# Reading a nanobody interface with ErpA

A leucine on one strand of ErpA, the bacterial iron-sulfur cluster insertion protein, offers a binder both a greasy side chain to lean against and a backbone to pair with. Around it lie other hydrophobic residues, a charged patch and a glycine-rich loop.

Target sequence: MGVTLTEKAAGEVKKIITDQSLPEGTVLRVGVQGGGCSGFSYSLNFDTDTSDKDRVVEVHGVKMAVEKKFDPYLDGTVLDFYDGLEKRGFVFNNPNVAKSCGCGSSFQV

Starting nanobody: EVQLVESGGGLVKPGGSLRLSCAASGFSLDRFSLAWFRQAPGKEREFVSKIDALVQPLYADSVKGRFTISRDNAKNSLYLQMNSLRAEDTAVYYCARVRNKYEDGADIWGQGTLVTVSS

Predicted starting complex, target first:
Amino acid sequence: MGVTLTEKAAGEVKKIITDQSLPEGTVLRVGVQGGGCSGFSYSLNFDTDTSDKDRVVEVHGVKMAVEKKFDPYLDGTVLDFYDGLEKRGFVFNNPNVAKSCGCGSSFQV
Amino acid sequence: EVQLVESGGGLVKPGGSLRLSCAASGFSLDRFSLAWFRQAPGKEREFVSKIDALVQPLYADSVKGRFTISRDNAKNSLYLQMNSLRAEDTAVYYCARVRNKYEDGADIWGQGTLVTVSS
């Protein structure tokens, strides 16, 4: 339930946190914002604090914060990492998506 | 003081290239989503590109394939490489810090740098 990430994605997030020397207790904040070609886009920020507005989980050694108001959009979403010959990057696998833009970074519910 | 300062704008012929820079001071870029916006004369400010804290880019359809956003954490700077420029790309370009946390959106804006695409 909620948002999770694969071991491969967690490994890449941990590498970024280490490479950027981010403070202990850093969380990956996952959210939804308006915009993009399909009306919504994912937001990804690092943060050092959370509140009771957040659902906080730790998956594969990565602490994640997701605002509870985003549950209808993000419940069951898996953040994965693709490292192929033609492209490299994070991929959202979201079962709530009715349509995605060809860019891969936006969606419609 | 927290600031974003754009540079690299100028006059360029259609088909040409420019690289815009945005230097941050007073804060570290590494935790934030950062974005480029532009405003042509007589038009509303529009989204150009964003790069999130996981270094994942997003582009407006009008610039996809021609513009590349990047950042350099060691230099605390954001960049926009603009290729295959067209007359419609003429605008003042702004960089912005995007919090998008609870009720926050873009909270810091640069002063802008003018890009003119003309023969």

That leucine is target L44. Numbering is sequential along each chain and follows no antibody scheme. Every replacement is in the binder, and each mutant is compared with the parent, meaning the best design so far. All structures and binding effects are model predictions, so experiments might disagree.

## 1. R31Y/L58Y/N100W

Binder R31 (CDR1) pairs backbones with target F46, while L58 (CDR2) and N100 (CDR3) rest against target S105 and S43. In the prediction, the combination seems to hurt binding. No reliable pose emerges, and the blame cannot be divided among the replacements.

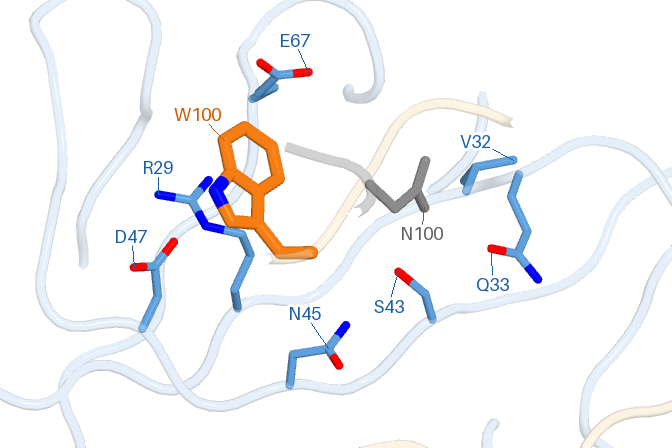
N100W near target Q33, S43 and N45, with the old side chain gray, the new one orange and target residues blue. Only one of the repeated predictions is pictured each time, with dashes for its possible hydrogen bonds; the discussion ignores those that don't recur across predictions.

## 2. Y102N

Binder Y102 (CDR3) hydrogen-bonds to target S51 and D54 and lies against K53 and E67. By the model's reckoning, Y102N binds more weakly than the parent. Its placement is uncertain, but asparagine probably lacks the reach and broad packing face of tyrosine.

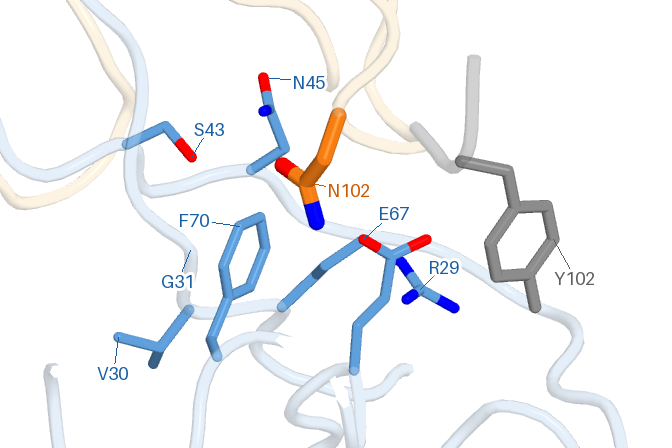
Y102N, laid onto the parent's pose, near target R29, E67 and F70.

## 3. R31K/L54P/Y102A

Binder L54 (CDR2) nestles among hydrophobic target residues V13, L28, L44, F46 and F90. R31 meets target F46, and Y102 the patch around target D54. With these replacements, predicted affinity falls. The model settles on no pose. Lost packing and proline's backbone constraint are plausible causes, though neither is isolated.

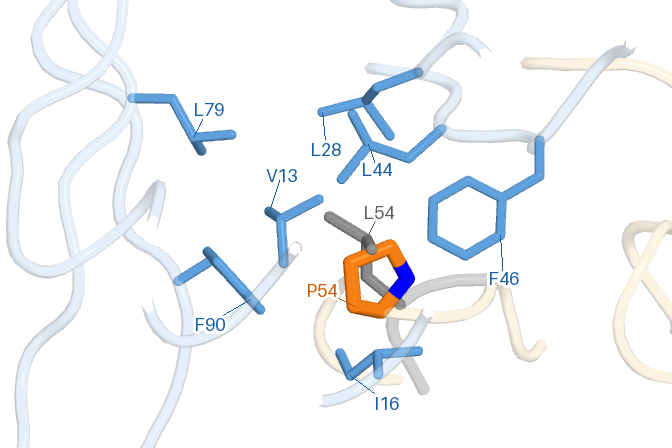
L54P, laid onto the parent's pose, among target V13, L28, L44, F46 and F90.

## 4. R31S/R99Y/Y102K

Binder R31 and R99 (CDR3) use their backbones to bond with target F46 and N45, while Y102 lies against target K53, D54 and E67. The computed verdict is that this set seems to hurt binding. The new contacts are unresolved, and losing the aromatic ring at 102 is only one candidate explanation.

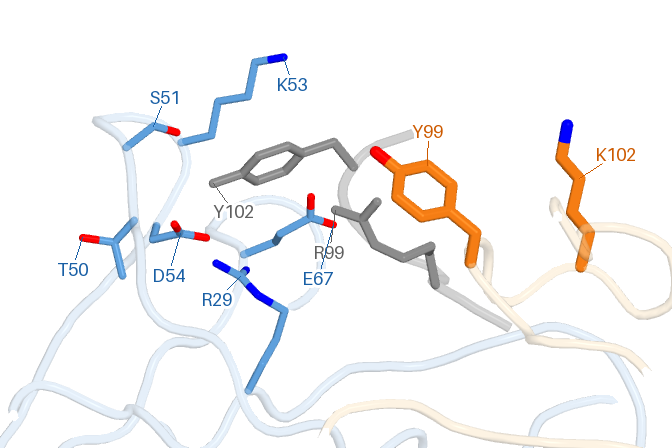
Y102K and R99Y, laid onto the parent's pose, near target R29, K53, D54 and E67.

## 5. P57M

Binder P57 (CDR2) only grazes target S105. The model rates P57M a stronger binder than the parent, and it is carried forward. Methionine makes the same glancing touch, so contacts do not explain the gain. Removing proline may let the neighboring backbone settle more comfortably.

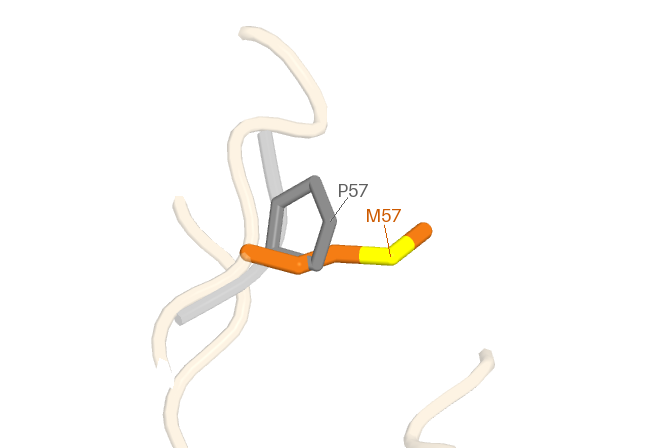
P57M, with no target residue close enough to be drawn.

## 6. D52S/A53S/Q56Y

In CDR2, D52 leans on target L44, A53 pairs backbones with that leucine, and Q56 bonds to the backbone of target F90. With all three replaced, modelled affinity falls sharply. No dependable structure results, but the changes may together disturb a close fit along the target strand.

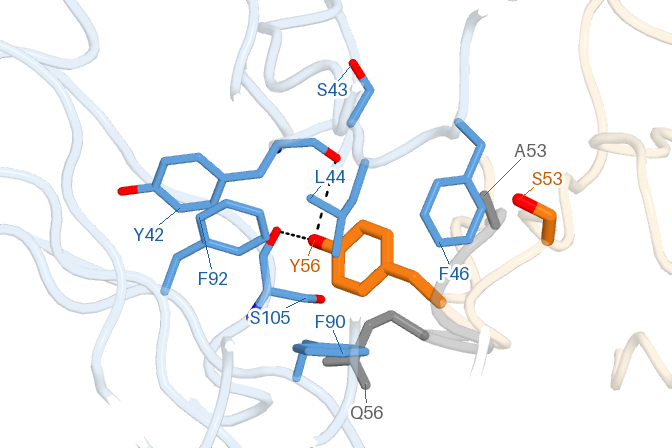
Q56Y and A53S near target L44, F46, F90 and F92.

## 7. Y102D

The parent's Y102 hydrogen-bonds to target S51, D54 and E67. Aspartate here seems to hurt predicted binding. It keeps no stable contact, and binder N100 and K101 lose hold of target S43 and D47, respectively. A short, negative side chain probably fills this spot poorly and is unwelcome beside the target's carboxylates.

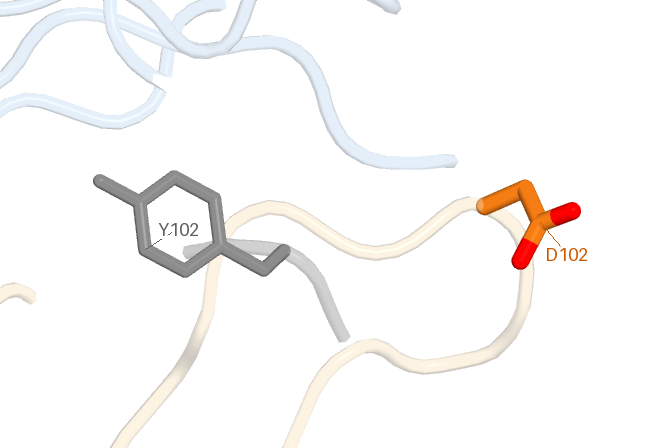
Y102D, with the parent laid onto the new pose and no target residue near enough to draw.

## 8. S33P/N100S/K101R

Binder S33 (CDR1) hydrogen-bonds to target L44 and N45. In CDR3, N100 contacts target V32 and S43, and K101 forms salt bridges with target D47 and D49. By the model's reckoning, this mutant binds far more weakly than the parent. Its pose is undetermined. Proline lacks both serine's hydroxyl and a backbone NH, although the other replacements may contribute too.

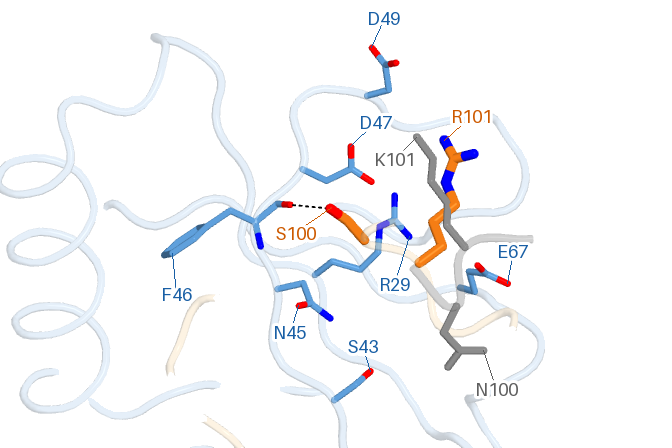
K101R and N100S near target R29, S43, D47 and D49.

## 9. A106P

Binder A106 (CDR3) has no lasting contact with the target. With A106P, predicted affinity rises, and the replacement joins P57M in the parent. Proline makes no lasting contact either, so any explanation is indirect. It may stiffen the loop in a shape suited to binding.

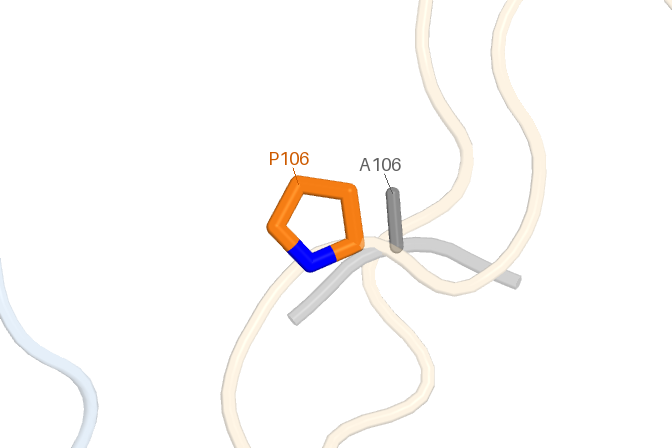
A106P, with no target residue within drawing distance.

## 10. R31I/V98Y/N100Y

Binder R31 touches target L22 and F46, V98 (CDR3) brushes target Q33 and N45, and N100 meets target V32 and S43. In the model, this combination seems to hurt binding badly. No trustworthy pose is available. Added bulk might crowd CDR3, but no single replacement can be blamed.

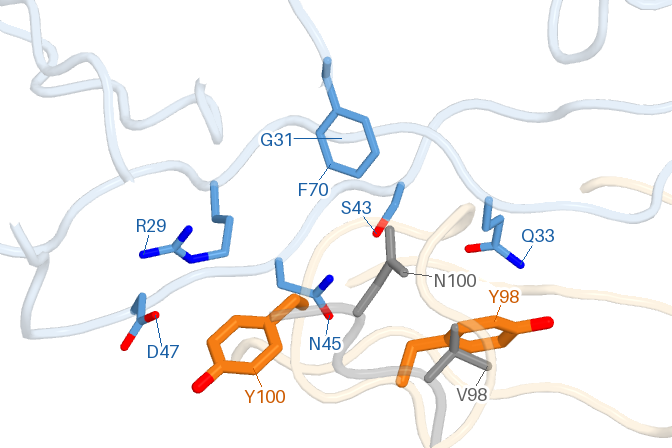
N100Y and V98Y, laid onto the parent's pose, near target Q33, S43 and N45.

## 11. A53M

Binder A53 sits against target N45 and F46 while its backbone bonds to L44. The model judges A53M a much weaker binder than the parent. It cannot place the mutant reliably. Backbone pairing brings the chains close together, probably leaving too little room for methionine.

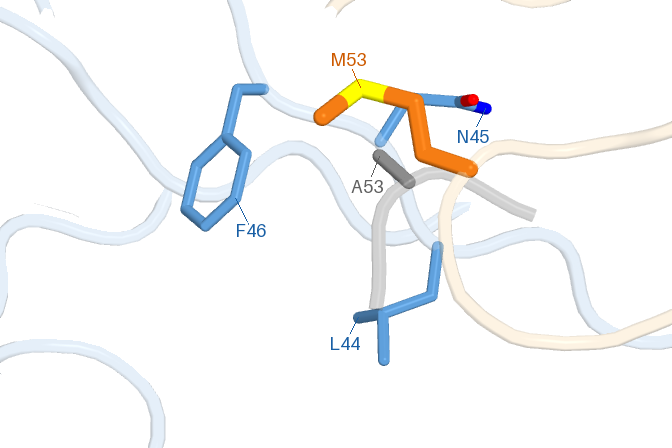
A53M beside target L44, N45 and F46.

## 12. D30S/L58N/V98Y

Binder D30 (CDR1) rests on target Q20, L58 rests on target S105, and V98 skims target Q33 and N45. With these replacements, computed affinity rises, and all three enter the parent.

N58 now hydrogen-bonds to target S41, S105 and S106 and lies against G36. Y98 presses on target Q33 and bonds to the backbone of G34, while S30 scarcely reaches target Q20. Elsewhere, binder R31 gains a salt bridge with target D47, though binder S33, K50 and L54 give up some contact. An amide plausibly suits the serine-rich surface better than leucine, and tyrosine reaches farther than valine, but the credit belongs to the set.

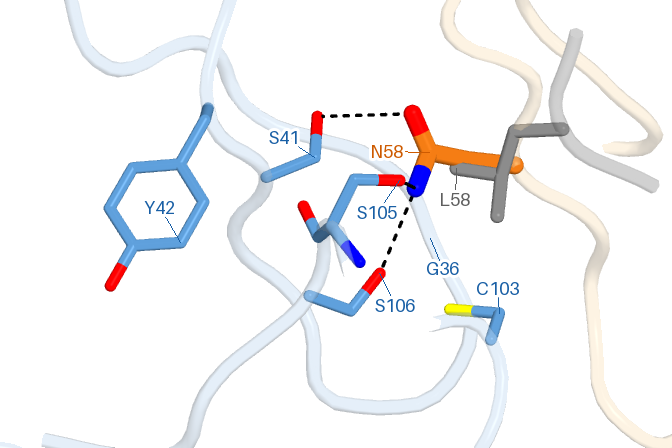
L58N among target G36, S41, S105 and S106.

## 13. K101E

Binder K101 pairs with target D47 and D49, despite lying near the positive target R29. Reversing its charge seems to hurt predicted binding severely. The salt bridges vanish, E101 sits near the negative target D47, and binder Y102 loses contact with target S51 and K53. The acidic pair apparently matters more here than the arginine.

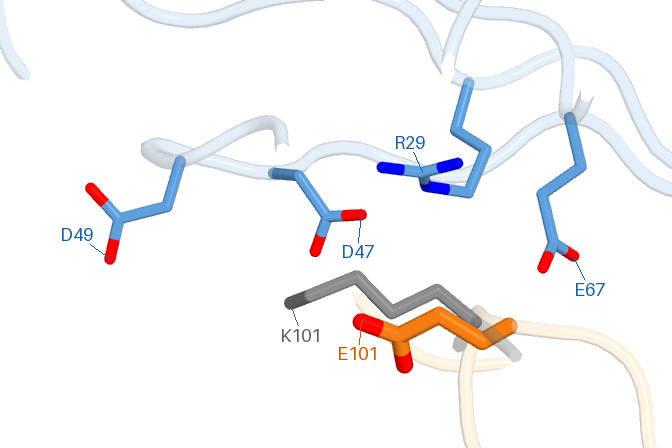
K101E near target R29, D47 and D49.

## 14. R31D/Y102W/D104P

Binder R31 engages target F46 and D47, Y102 occupies the patch around target D54, and D104 (CDR3) contacts target Q33 and G34. By the model's reckoning, this mutant is far weaker than the parent. Its geometry stays unresolved. Charge repulsion at 31, an oversized ring at 102 and a constrained backbone at 104 are all possible causes.

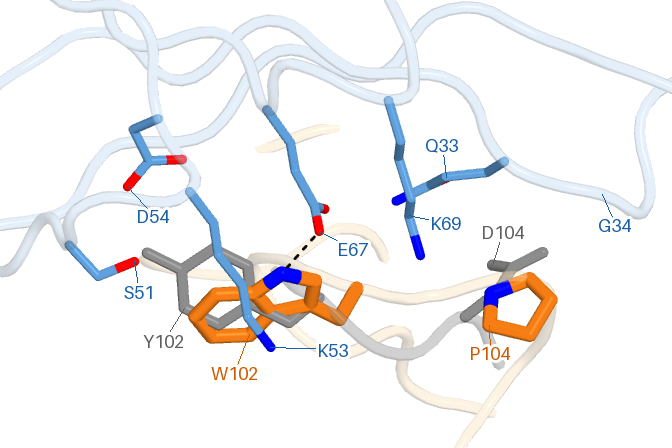
Y102W and D104P near target Q33, G34, D54 and E67.

## 15. A53L

The parent's A53 uses its backbone to bond with target L44 and N45. With leucine here, expected affinity drops steeply. No convincing pose is found, but the result echoes methionine and suggests that a larger hydrophobic side chain does not fit.

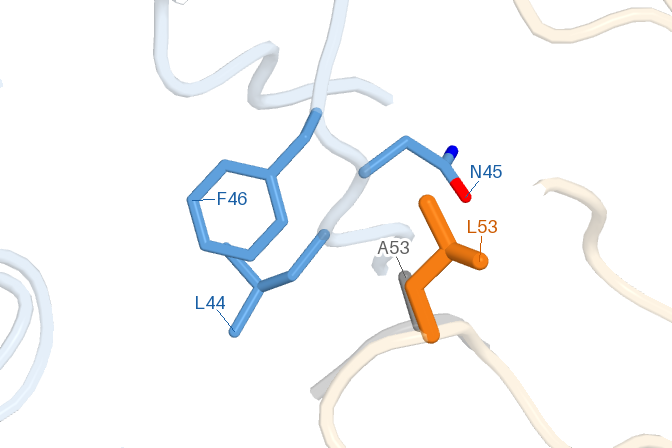
A53L beside target L44, N45 and F46.

## 16. K50N

Binder K50 (CDR2) hydrogen-bonds to target Q33 and S41. The replacement seems to hurt modelled binding. Asparagine keeps target S41 but loses Q33, probably because it is shorter. Binder R31 also loses its hold on target F46, and gains elsewhere, including a salt bridge from binder D104 to target K69, apparently do not compensate.

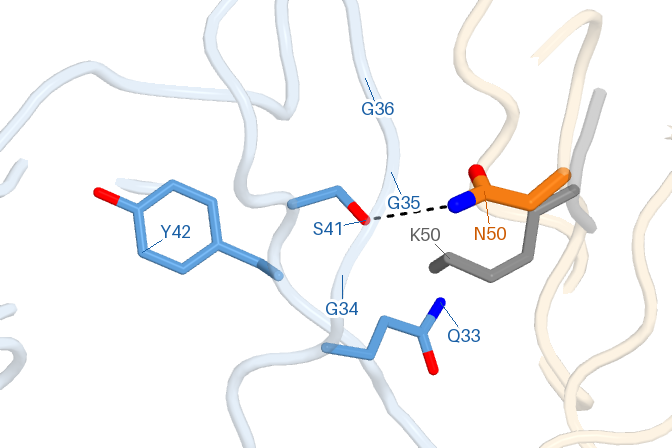
K50N near target Q33, S41 and Y42.

## 17. D52E

Binder D52 lies against target L44 and bonds to its backbone. The model makes D52E a far weaker binder than the parent. The new arrangement is unclear, but since the charge is unchanged, the extra methylene probably spoils a tight fit.

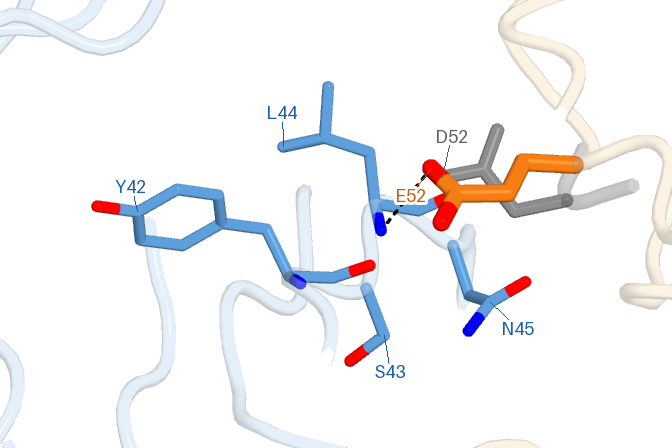
D52E beside target Y42, S43, L44 and N45.

## 18. R31Y

Binder R31 bonds to the backbone of target F46 and forms a salt bridge with target D47. With R31Y, predicted affinity stays about where it was, and the parent is retained. Tyrosine loses the salt bridge but keeps the backbone pairing and rests against target L22, F46 and T48. The added packing may offset the lost charge.

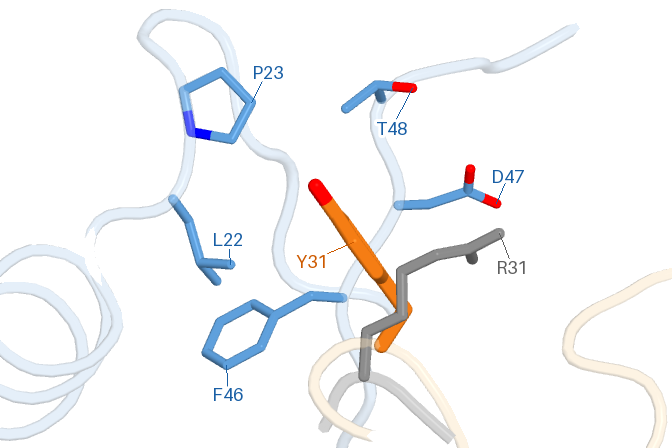
R31Y near target L22, F46, D47 and T48.

## What ErpA wants from a binder

The best design is mutant 12, which carries D30S/P57M/L58N/V98Y/A106P and is predicted to bind far better than the start.

Final sequence: EVQLVESGGGLVKPGGSLRLSCAASGFSLSRFSLAWFRQAPGKEREFVSKIDALVQMNYADSVKGRFTISRDNAKNSLYLQMNSLRAEDTAVYYCARYRNKYEDGPDIWGQGTLVTVSS

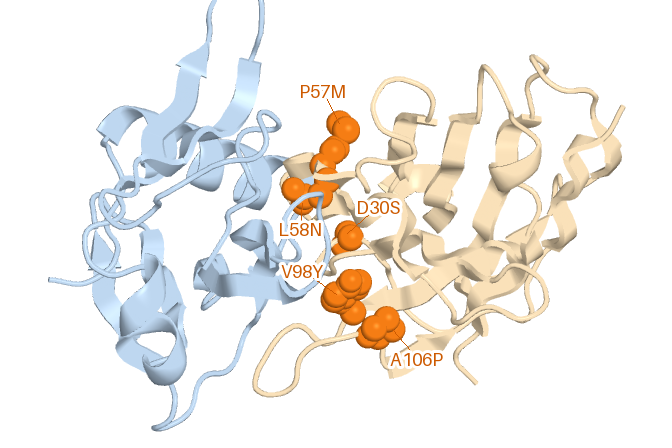
The final complex, with the target pale blue, the binder pale orange and side chains that differ from the start as orange spheres.

The predictions favor a CDR2 fitted closely to the strand around target L44, with short D52, tiny A53 and hydrophobic L54 reaching toward target I16, L28, F46 and F90. They also favor a long hydrogen-bond donor at binder position 50. In CDR3, they favor positive K101 facing target D47 and D49, and Y102 supplying both a ring and a hydroxyl near target S51, K53 and D54.

Around this core, binder N58 and Y98 add hydrogen bonds and are favored as a set with S30, while M57 and P106 seem to help indirectly. Binder position 31 accepts arginine or tyrosine, both of which pair backbones with target F46. The predictions argue against lengthening the binder's side chains at 52 or 53, shortening the one at 50, making 101 negative, or trading Y102 for a small polar residue.